A nanobody series against a Nocardia RNA polymerase beta subunit

The surface covered by this nanobody was mostly helical. Two stretches of helix presented a patch rich in alanine, with arginine along one stretch and acidic side chains along the other, and nearby loops added a glutamate and an aspartate. The target was the DNA-directed RNA polymerase subunit beta from Nocardia, though the sequence may represent only one domain.

Target sequence: MSIDCAAYGIQQTPGRETHFSATRSAASTRYVGTYRSDHGLPAEIDPATGRVAIRAGAIVGFMVPAALGARLRAALERAGEGGGPILAHTRSQTWTFLAQRDSSTDDITARTRRWWRARVSVLTANALIGLPCAGTIDAGRRVWIVAPHSCLRPATSTVIAALDEILSEGMAQ

Starting nanobody, 115 residues: QLQLVESGGGLVQAGGSMRLSCAASRNSKSLIMGWHRQAPGKQRELVAKIVGDSTYYADSVKGRFTISRDNTKNTVYLQMNSLKVEDTAVYYCAAFSFLESQWYWGQGTQVTVSS

The two are predicted to dock like this:
Amino acid sequence: MSIDCAAYGIQQTPGRETHFSATRSAASTRYVGTYRSDHGLPAEIDPATGRVAIRAGAIVGFMVPAALGARLRAALERAGEGGGPILAHTRSQTWTFLAQRDSSTDDITARTRRWWRARVSVLTANALIGLPCAGTIDAGRRVWIVAPHSCLRPATSTVIAALDEILSEGMAQ
Amino acid sequence: QLQLVESGGGLVQAGGSMRLSCAASRNSKSLIMGWHRQAPGKQRELVAKIVGDSTYYADSVKGRFTISRDNTKNTVYLQMNSLKVEDTAVYYCAAFSFLESQWYWGQGTQVTVSS
């Protein structure tokens, strides 16, 4: 029985694609289905590139340098908030934590300004977040550090609290 | 070090209400704070937790218990309504500090629900 992900704020409207875009592949279509049904990730195929991605909104991406990402992952795990999806951008040594939004846009935006010297970026407001998709041209460019197992993700308030504490310690020392 | 001091426990009739309080010894704004309970002969279980404005509840207490926080007093509350005999347990305040990467626990307060 599939886990019902409706409680995580995923909204889908059936619609038609407007097609002057890259050719969809069977792999991309299968991955979109799996991401949507099994993990509550509102994946779509970007019509311009054919790539599998989500648009940030109800799901927010926290992009961090890999070293900070390892610390954040460990802290979330010790707090009992681990196991959420973490992807890596292999060329830039950057990890993206996918979080369930429970914070206002203003709180998130204010953090982006405060964290910029630590190279933390917060993806929201319809920003595209590419997802791993084996068997496509994007294979190997994005990989899961922690693959989605269910629909569960840390809340944005949890990730914000963790980053605020970790970065406050680092700035003091 | 972080110290957590619970108060508010005691004896209550089934169907009644009770409010637990947990005061933290220092600024608690960035802490994960919550309540766990342990009934006789059972494992300790999470009851409710709060991070910022986000709250989470065990299924067994949803709709009956409410966790809240007063950051000016560094205090977390558990409002327990419609109490049942199976809610009888020692209730522990707990906090996790991301800065120190560790859990802190209160001494526990007994809640006894009589029929």
């Amino acid at each position: 029985m599939s886990i019902d992900c409706a409680a995580y704020g995923i909204q889908q409207t059936p619609g038609r694609e407007t097609h002057f875009s890259a050719t969809r592949s069977a792999a991309s279509t299968r991955y979109v289905g799996t991401y949507r049904s099994d993990h509550g990730l509102p994946a779509e195929i970007d019509p311009a590139t054919g790539r599998v991605a989500i648009r940030a909104g109800a799901i927010v991406g926290f992009m961090v340098p890999a070293a900070l990402g390892a610390r954040l992952r460990a802290a979330l795990e010790r707090a009992g908030e681990g196991g959420g999806p973490i992807l890596a951008h292999t060329r830039s040594q950057t990890w993206t934590f996918l979080a369930q939004r429970d914070s206002s846009t203003d709180d998130i935006t204010a953090r982006t300004r405060r964290w910029w010297r630590a190279r933390v970026s917060v993806l929201t407001a319809n920003a595209l977040i590419g997802l791993p998709c084996a068997g496509t041209i994007d294979a190997g460019r994005r990989v899961w550090i922690v693959a989605p197992h269910s629909c569960l993700r840390p809340a944005t308030s949890t990730v914000i609290a963790a980053l605020d504490e970790i970065l406050s310690e680092g700035m003091a020392q | 070090q972080l110290q957590l001091v619970e108060s508010g426990g005691g004896l209550v009739q089934a169907g009644g209400s009770m409010r637990l309080s947990c005061a933290a010894s220092r600024n608690s704004k960035s802490l994960i704070m919550g309540w766990h309970r342990q009934a006789p002969g059972k494992q300790r279980e999470l009851v409710a937790k709060i991070v910022g404005d986000s709250t989470y509840y065990a299924d067994s207490v949803k709709g009956r218990f409410t966790i809240s926080r007063d950051n000016t007093k560094n205090t977390v509350y558990l409002q327990m309504n419609s109490l049942k005999v199976e809610d009888t347990a020692v209730y522990y305040c707990a906090a996790f500090s991301f800065l120190e990467s560790q859990w802190y626990w209160g001494q526990g307060t007994q809640v006894t629900v009589s029929s």

Residues are numbered sequentially along each chain, without an antibody numbering scheme. All structures, and every verdict on whether a mutation helped, hurt or left binding alone, came from computation rather than measurement.

In the starting model, the binder's CDR3 laid Phe96, Phe98, Leu99, Ser101 and Trp103 against the helices. From CDR1, Ser30 hydrogen bonded to target Glu165. In CDR2, Lys49 paired with target Glu81, Val51 met target Ser157, and Ser54 hydrogen bonded to target Asp102 and Ser157. Each mutant was made from the baseline, the best design up to that point, and compared with it.

The first mutant changed CDR3, and here S101D lowered predicted binding. Ser101 had rested against target Arg78 and hydrogen bonded to it, and the aspartate kept the packing while forming a salt bridge. That looked attractive, but a carboxylate is costly to strip of water, and the ion pair may not have repaid the cost. The starting design remained the baseline.

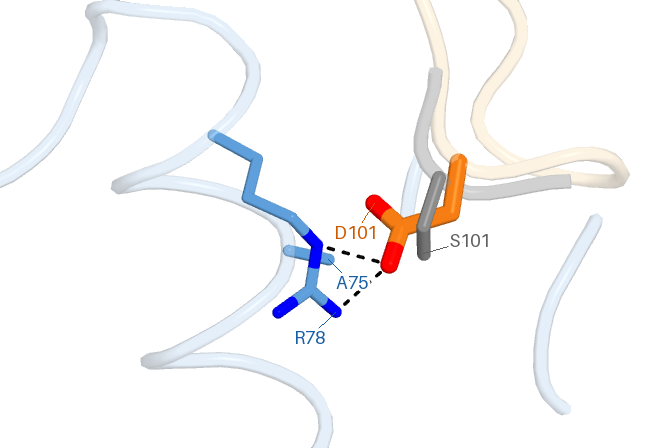
S101D beside target Ala75 and Arg78, with the old side chain in gray, the new one in orange and target residues in blue. Only one of the repeated predictions is pictured each time, with dashes for its possible hydrogen bonds; the text goes by what most predictions agree on, which may be fewer bonds.

S30N, set against the baseline, was predicted to bind far more strongly. The CDR1 serine had offered target Glu165 only a hydrogen bond, whereas asparagine made that bond and also packed against the glutamate. The longer amide probably fitted this acidic edge more closely while staying polar. S30N was carried forward.

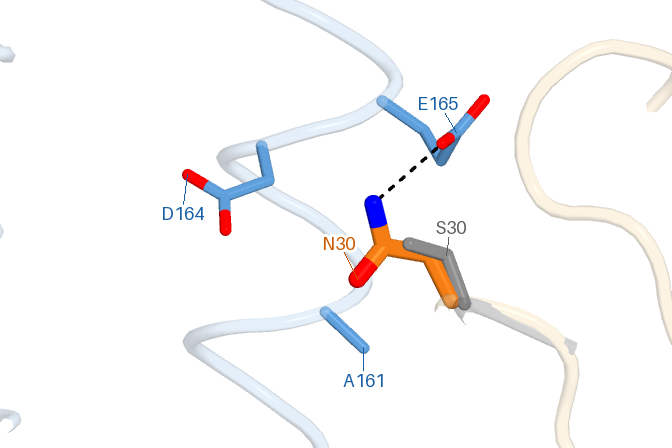
S30N with target Ala161, Asp164 and Glu165.

Relative to the new baseline, S28I did not appreciably alter the modelled association with the target. Neither serine nor isoleucine made a lasting contact from this CDR1 position, so the added hydrophobic surface apparently had nothing to lie against. Ser28 stayed.

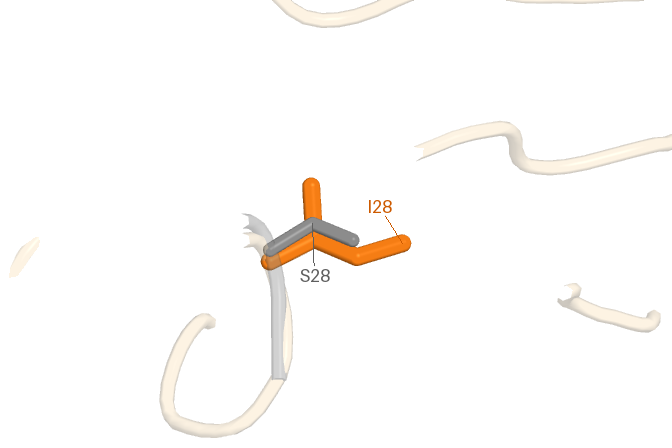
S28I, with no target residue near enough to be drawn.

The W103M mutant was dropped, as it was predicted to bind far worse. In CDR3, Trp103 had hydrogen bonded to the backbone of target Arg78 and covered target Ala79. With methionine the binder could not be placed reliably, so there were no new contacts to read. Methionine has neither the indole NH nor the broad ring, and either loss could have mattered.

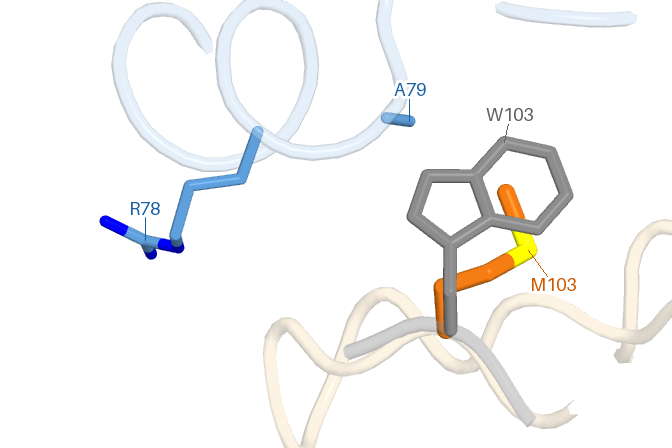
W103M with target Arg78 and Ala79.

What F96W did to computed binding, relative to the baseline, was reduce it sharply. Both rings packed against target Arg78 and Ala79 from CDR3, and the differences lay elsewhere. Binder Ile32, Val51 and Ser54 gained packing with target Glu81, Thr158 and Asp102, respectively, while Ser54 lost its bond to target Ser157 and binder Leu99 left target Glu169. The larger ring may have made the binder sit less comfortably, despite the added contacts.

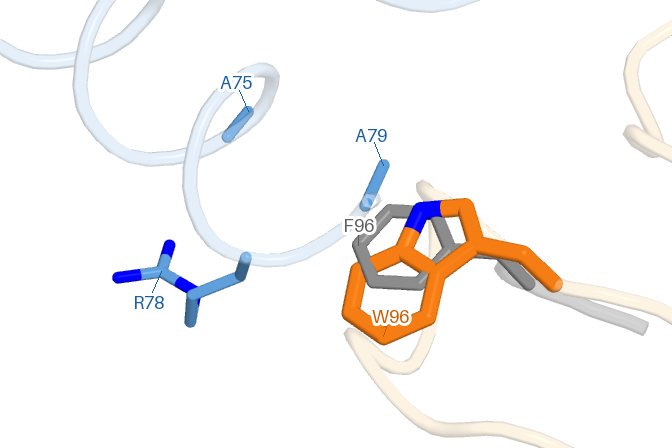
F96W with target Ala75, Arg78 and Ala79.

The predicted grip of the N30M mutant loosened greatly. Methionine lay against target Asp164 and Glu165 but could not make the asparagine's hydrogen bond to Glu165, and binder Ser54 lost its bond to target Ser157. Covering carboxylates without offering a polar partner was probably a poor trade, which suggested that asparagine's advantage involved more than size.

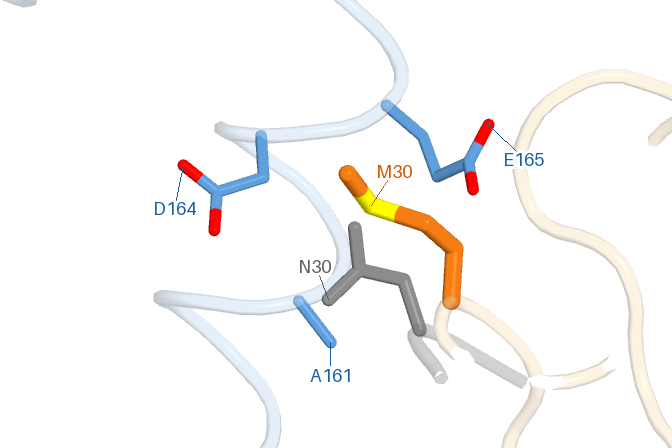
N30M with target Ala161, Asp164 and Glu165.

Back in CDR3, F96Y lowered predicted binding by a wide margin. Tyrosine packed against target Arg78 and Ala79 just as phenylalanine had, so the contacts did not explain the loss. One possibility was that the hydroxyl gave up water without finding a partner on the target.

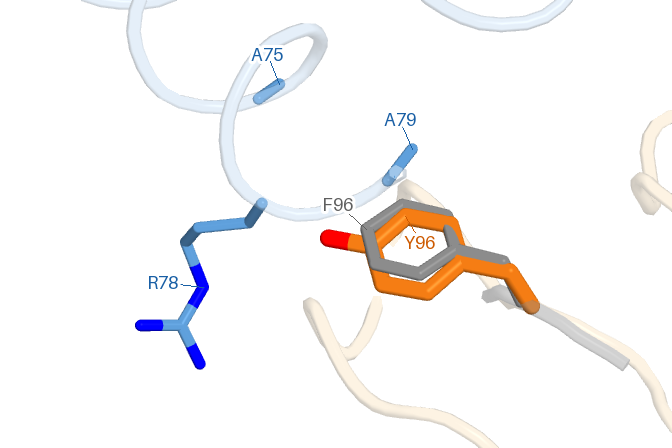
F96Y with target Ala75, Arg78 and Ala79.

F96K versus the baseline came out far weaker in the computation. Lysine hydrogen bonded to the backbone of target Arg78 but gave up the ring's packing against Arg78 and Ala79, and the binder shifted. Its Asn30 now touched target Ala161 and Asp164, and its Ile32 reached target Ala79. Meanwhile binder Asn30, Lys49 and Ser54 lost their polar links to target Glu165, Glu81 and Asp102, respectively. A flexible cation beside an arginine seemed a poor replacement for a flat hydrophobic face, and Phe96 was retained.

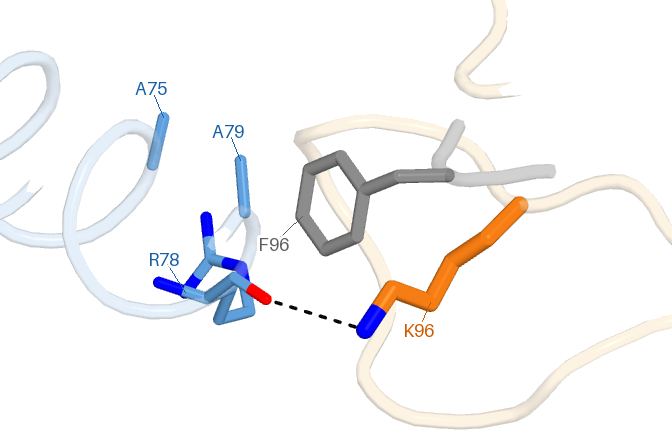
F96K with target Ala75, Arg78 and Ala79.

Relative to the baseline, S101V strengthened the predicted association. In the model carrying S30N, Ser101 only grazed target Ala75 and Arg78, whereas valine packed against both. Its methyl groups likely suited the alanine and the aliphatic stem of the arginine. Read alongside S101D, this suggested that the site rewarded nonpolar contact more than charge pairing. S101V joined S30N in the baseline.

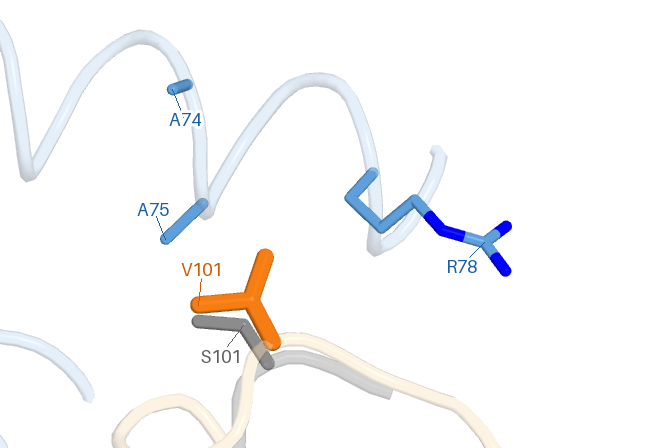
S101V with target Ala74, Ala75 and Arg78.

The V101Y mutant was set aside, with binding predicted to be worse. Tyrosine kept the valine's contacts with target Ala75 and Arg78, extended to target Ala74, and added hydrogen bonds involving backbone atoms with target Arg71 and Arg78. The richer contacts did not account for the result. Perhaps accommodating so large a side chain cost more than they returned.

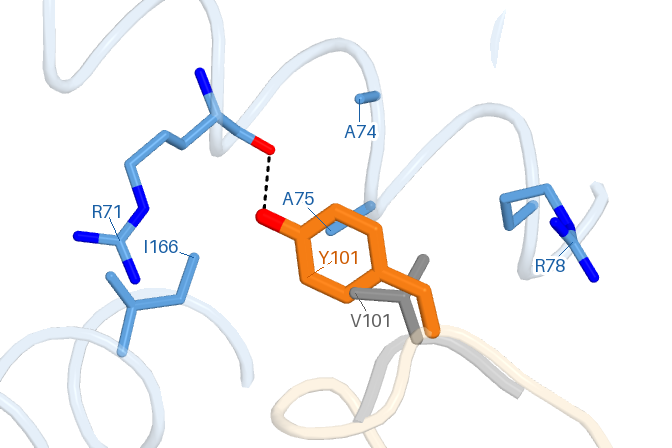
V101Y with target Arg71, Ala74, Ala75, Arg78 and Ile166.

The effect of F96V on expected binding was to reduce it severely. Where phenylalanine had spanned target Arg78 and Ala79, the valine mutant yielded no trustworthy arrangement of the complex. Valine is hydrophobic but short, and presumably could not fill the space occupied by the ring.

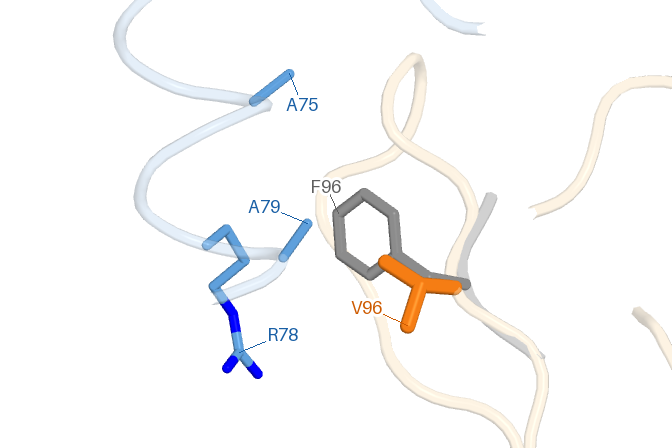
F96V laid onto the earlier design's pose, with target Ala75, Arg78 and Ala79.

The modelled grip of the F98Y mutant also loosened greatly. In CDR3, Phe98 had bridged the helices, touching target Ala75, Ala79, Ala161, Ala162 and Glu165. Tyrosine lost Ala79, reached target Ile166, and met Glu165 through a backbone hydrogen bond. Binder Val51 and Phe96 picked up target Thr158 and Ala75, respectively, and binder Ser97 bonded to Glu165 while binder Asn30 ceased to. A surface lined with alanine methyl groups has little to offer a hydroxyl, which was the likely difficulty.

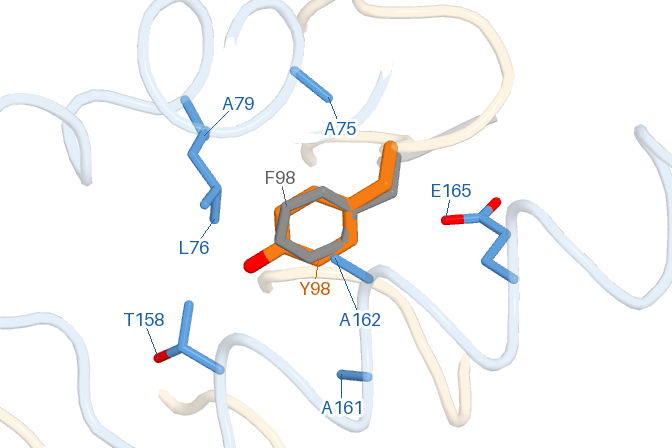
F98Y with target Ala75, Leu76, Ala79, Thr158, Ala161, Ala162 and Glu165.

In CDR2, S54R kept predicted binding about steady. Serine's hydrogen bonds to target Asp102 and Ser157 gave way to a salt bridge with Asp102 and packing against target Ala155. Binder Asn30, Val51 and Phe96 gained contact with target Ala161, Thr158 and Ala75, respectively, but Asn30 lost its bond to target Glu165. The gains and losses appeared to cancel, and the baseline kept Ser54.

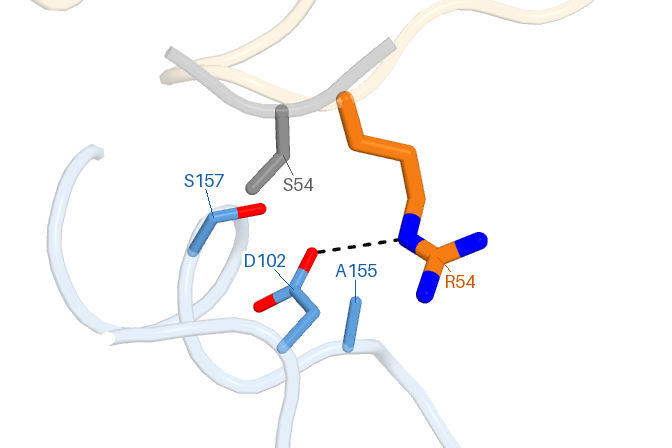
S54R with target Asp102, Ala155 and Ser157.

K49H, compared with the baseline, was computed to be far weaker. Lys49 in CDR2 had formed a salt bridge with Glu81 on a target loop, which histidine scarcely reached. Histidine is shorter and mostly uncharged at neutral pH, so the loss of that ion pair was the simplest explanation.

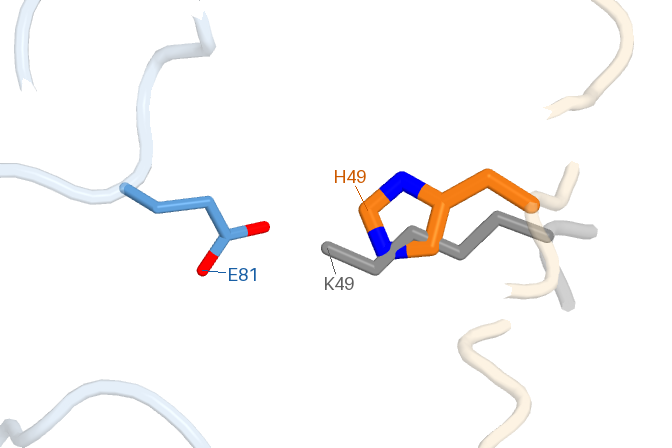
K49H with target Glu81.

Relative to the baseline, L99S left the predicted association essentially unaltered. Serine preserved the CDR3 leucine's contacts with target Glu165 and Glu169 and added a hydrogen bond to Glu165. Binder Asn30 lost its own bond to that glutamate while gaining target Ala161, and binder Val51 gained target Thr158. One donor may simply have replaced another, with the leucine's bulk counting for little. Leu99 stayed.

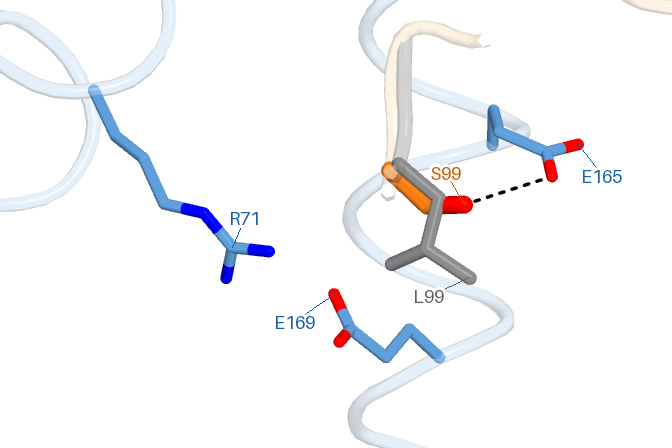
L99S with target Arg71, Glu165 and Glu169.

The L31H mutant was a keeper, predicted to bind the target better. Leu31 in CDR1 had made no persistent contact, whereas histidine hydrogen bonded to target Glu165. Binder Ser97 also bonded to that glutamate, while binder Asn30 gave up its bond and packed against target Asp164. Binder Phe96 gained contact with target Ala75. The benefit plausibly came from turning an idle position into a polar partner for the carboxylate, together with the adjustments around it. L31H entered the baseline.

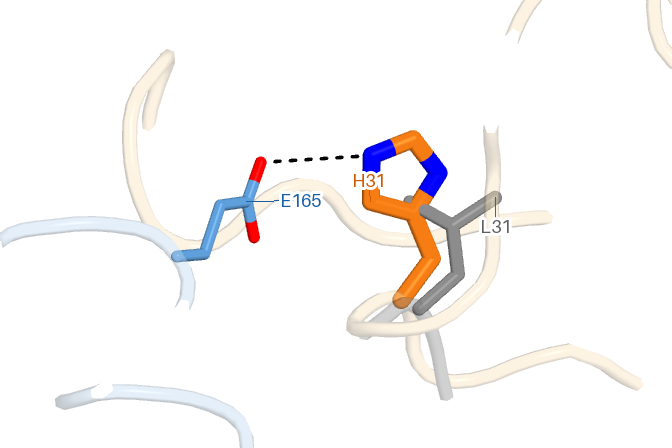
L31H with target Glu165.

What V101T did to predicted binding, relative to that baseline, was reduce it. Threonine still lay against target Ala75, but a backbone hydrogen bond replaced the packing against target Arg78. Binder Asn30 also lost contact with target Asp164, and binder Ser97 lost its bond to target Glu165. Since threonine has nearly the shape of valine, with a hydroxyl in place of a methyl, the comparison pointed to the value of nonpolar surface here.

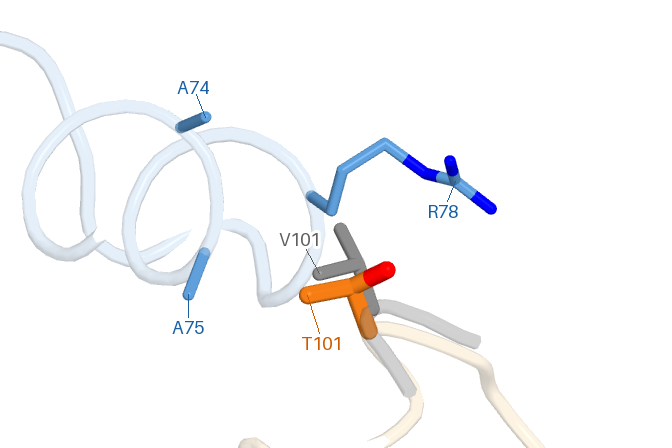
V101T with target Ala74, Ala75 and Arg78.

The best design of the series carried S30N, L31H and S101V. It was predicted to bind far better than the start, and its interface was modelled with confidence.

Final nanobody: QLQLVESGGGLVQAGGSMRLSCAASRNSKNHIMGWHRQAPGKQRELVAKIVGDSTYYADSVKGRFTISRDNTKNTVYLQMNSLKVEDTAVYYCAAFSFLEVQWYWGQGTQVTVSS

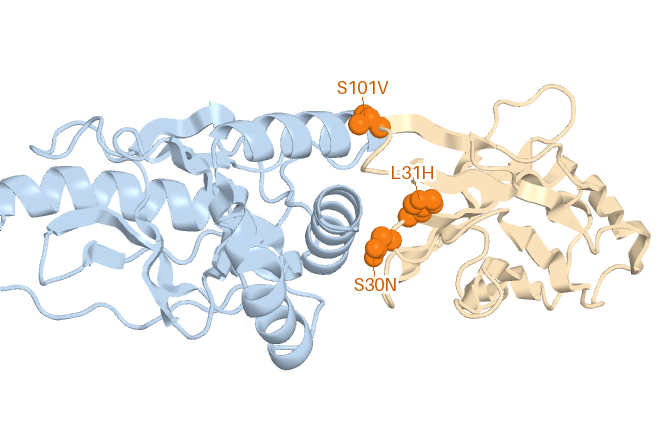
The whole final complex, with the target in pale blue, the binder in pale orange and the side chains that differ from the start as orange spheres.

Taken together, the predictions favored a binder with an aromatic CDR3 core over the alanine-rich helices. Phe96 lay on target Ala75, Arg78 and Ala79, Phe98 spanned the helices, and Trp103 combined packing on target Ala79 with a bond to the backbone of target Arg78. Every replacement tried at these positions was heavily penalized, including the mere addition of a hydroxyl to either phenylalanine. Beside them, binder position 101 did best with compact, nonpolar valine, while polar, acidic and bulky alternatives fared worse.

Around that core, the predictions favored polar partners for the target's acids: Lys49 for target Glu81, and Asn30 and His31, supported by Ser97, for the edge formed by target Asp164 and Glu165. Binder positions 28, 54 and 99 each tolerated the one alternative tried. The changes to avoid were altering the aromatic core, putting methionine at position 30, and giving up the long positive side chain at position 49. An extra salt bridge or hydrogen bond in a model was not, by itself, a reason to expect tighter binding.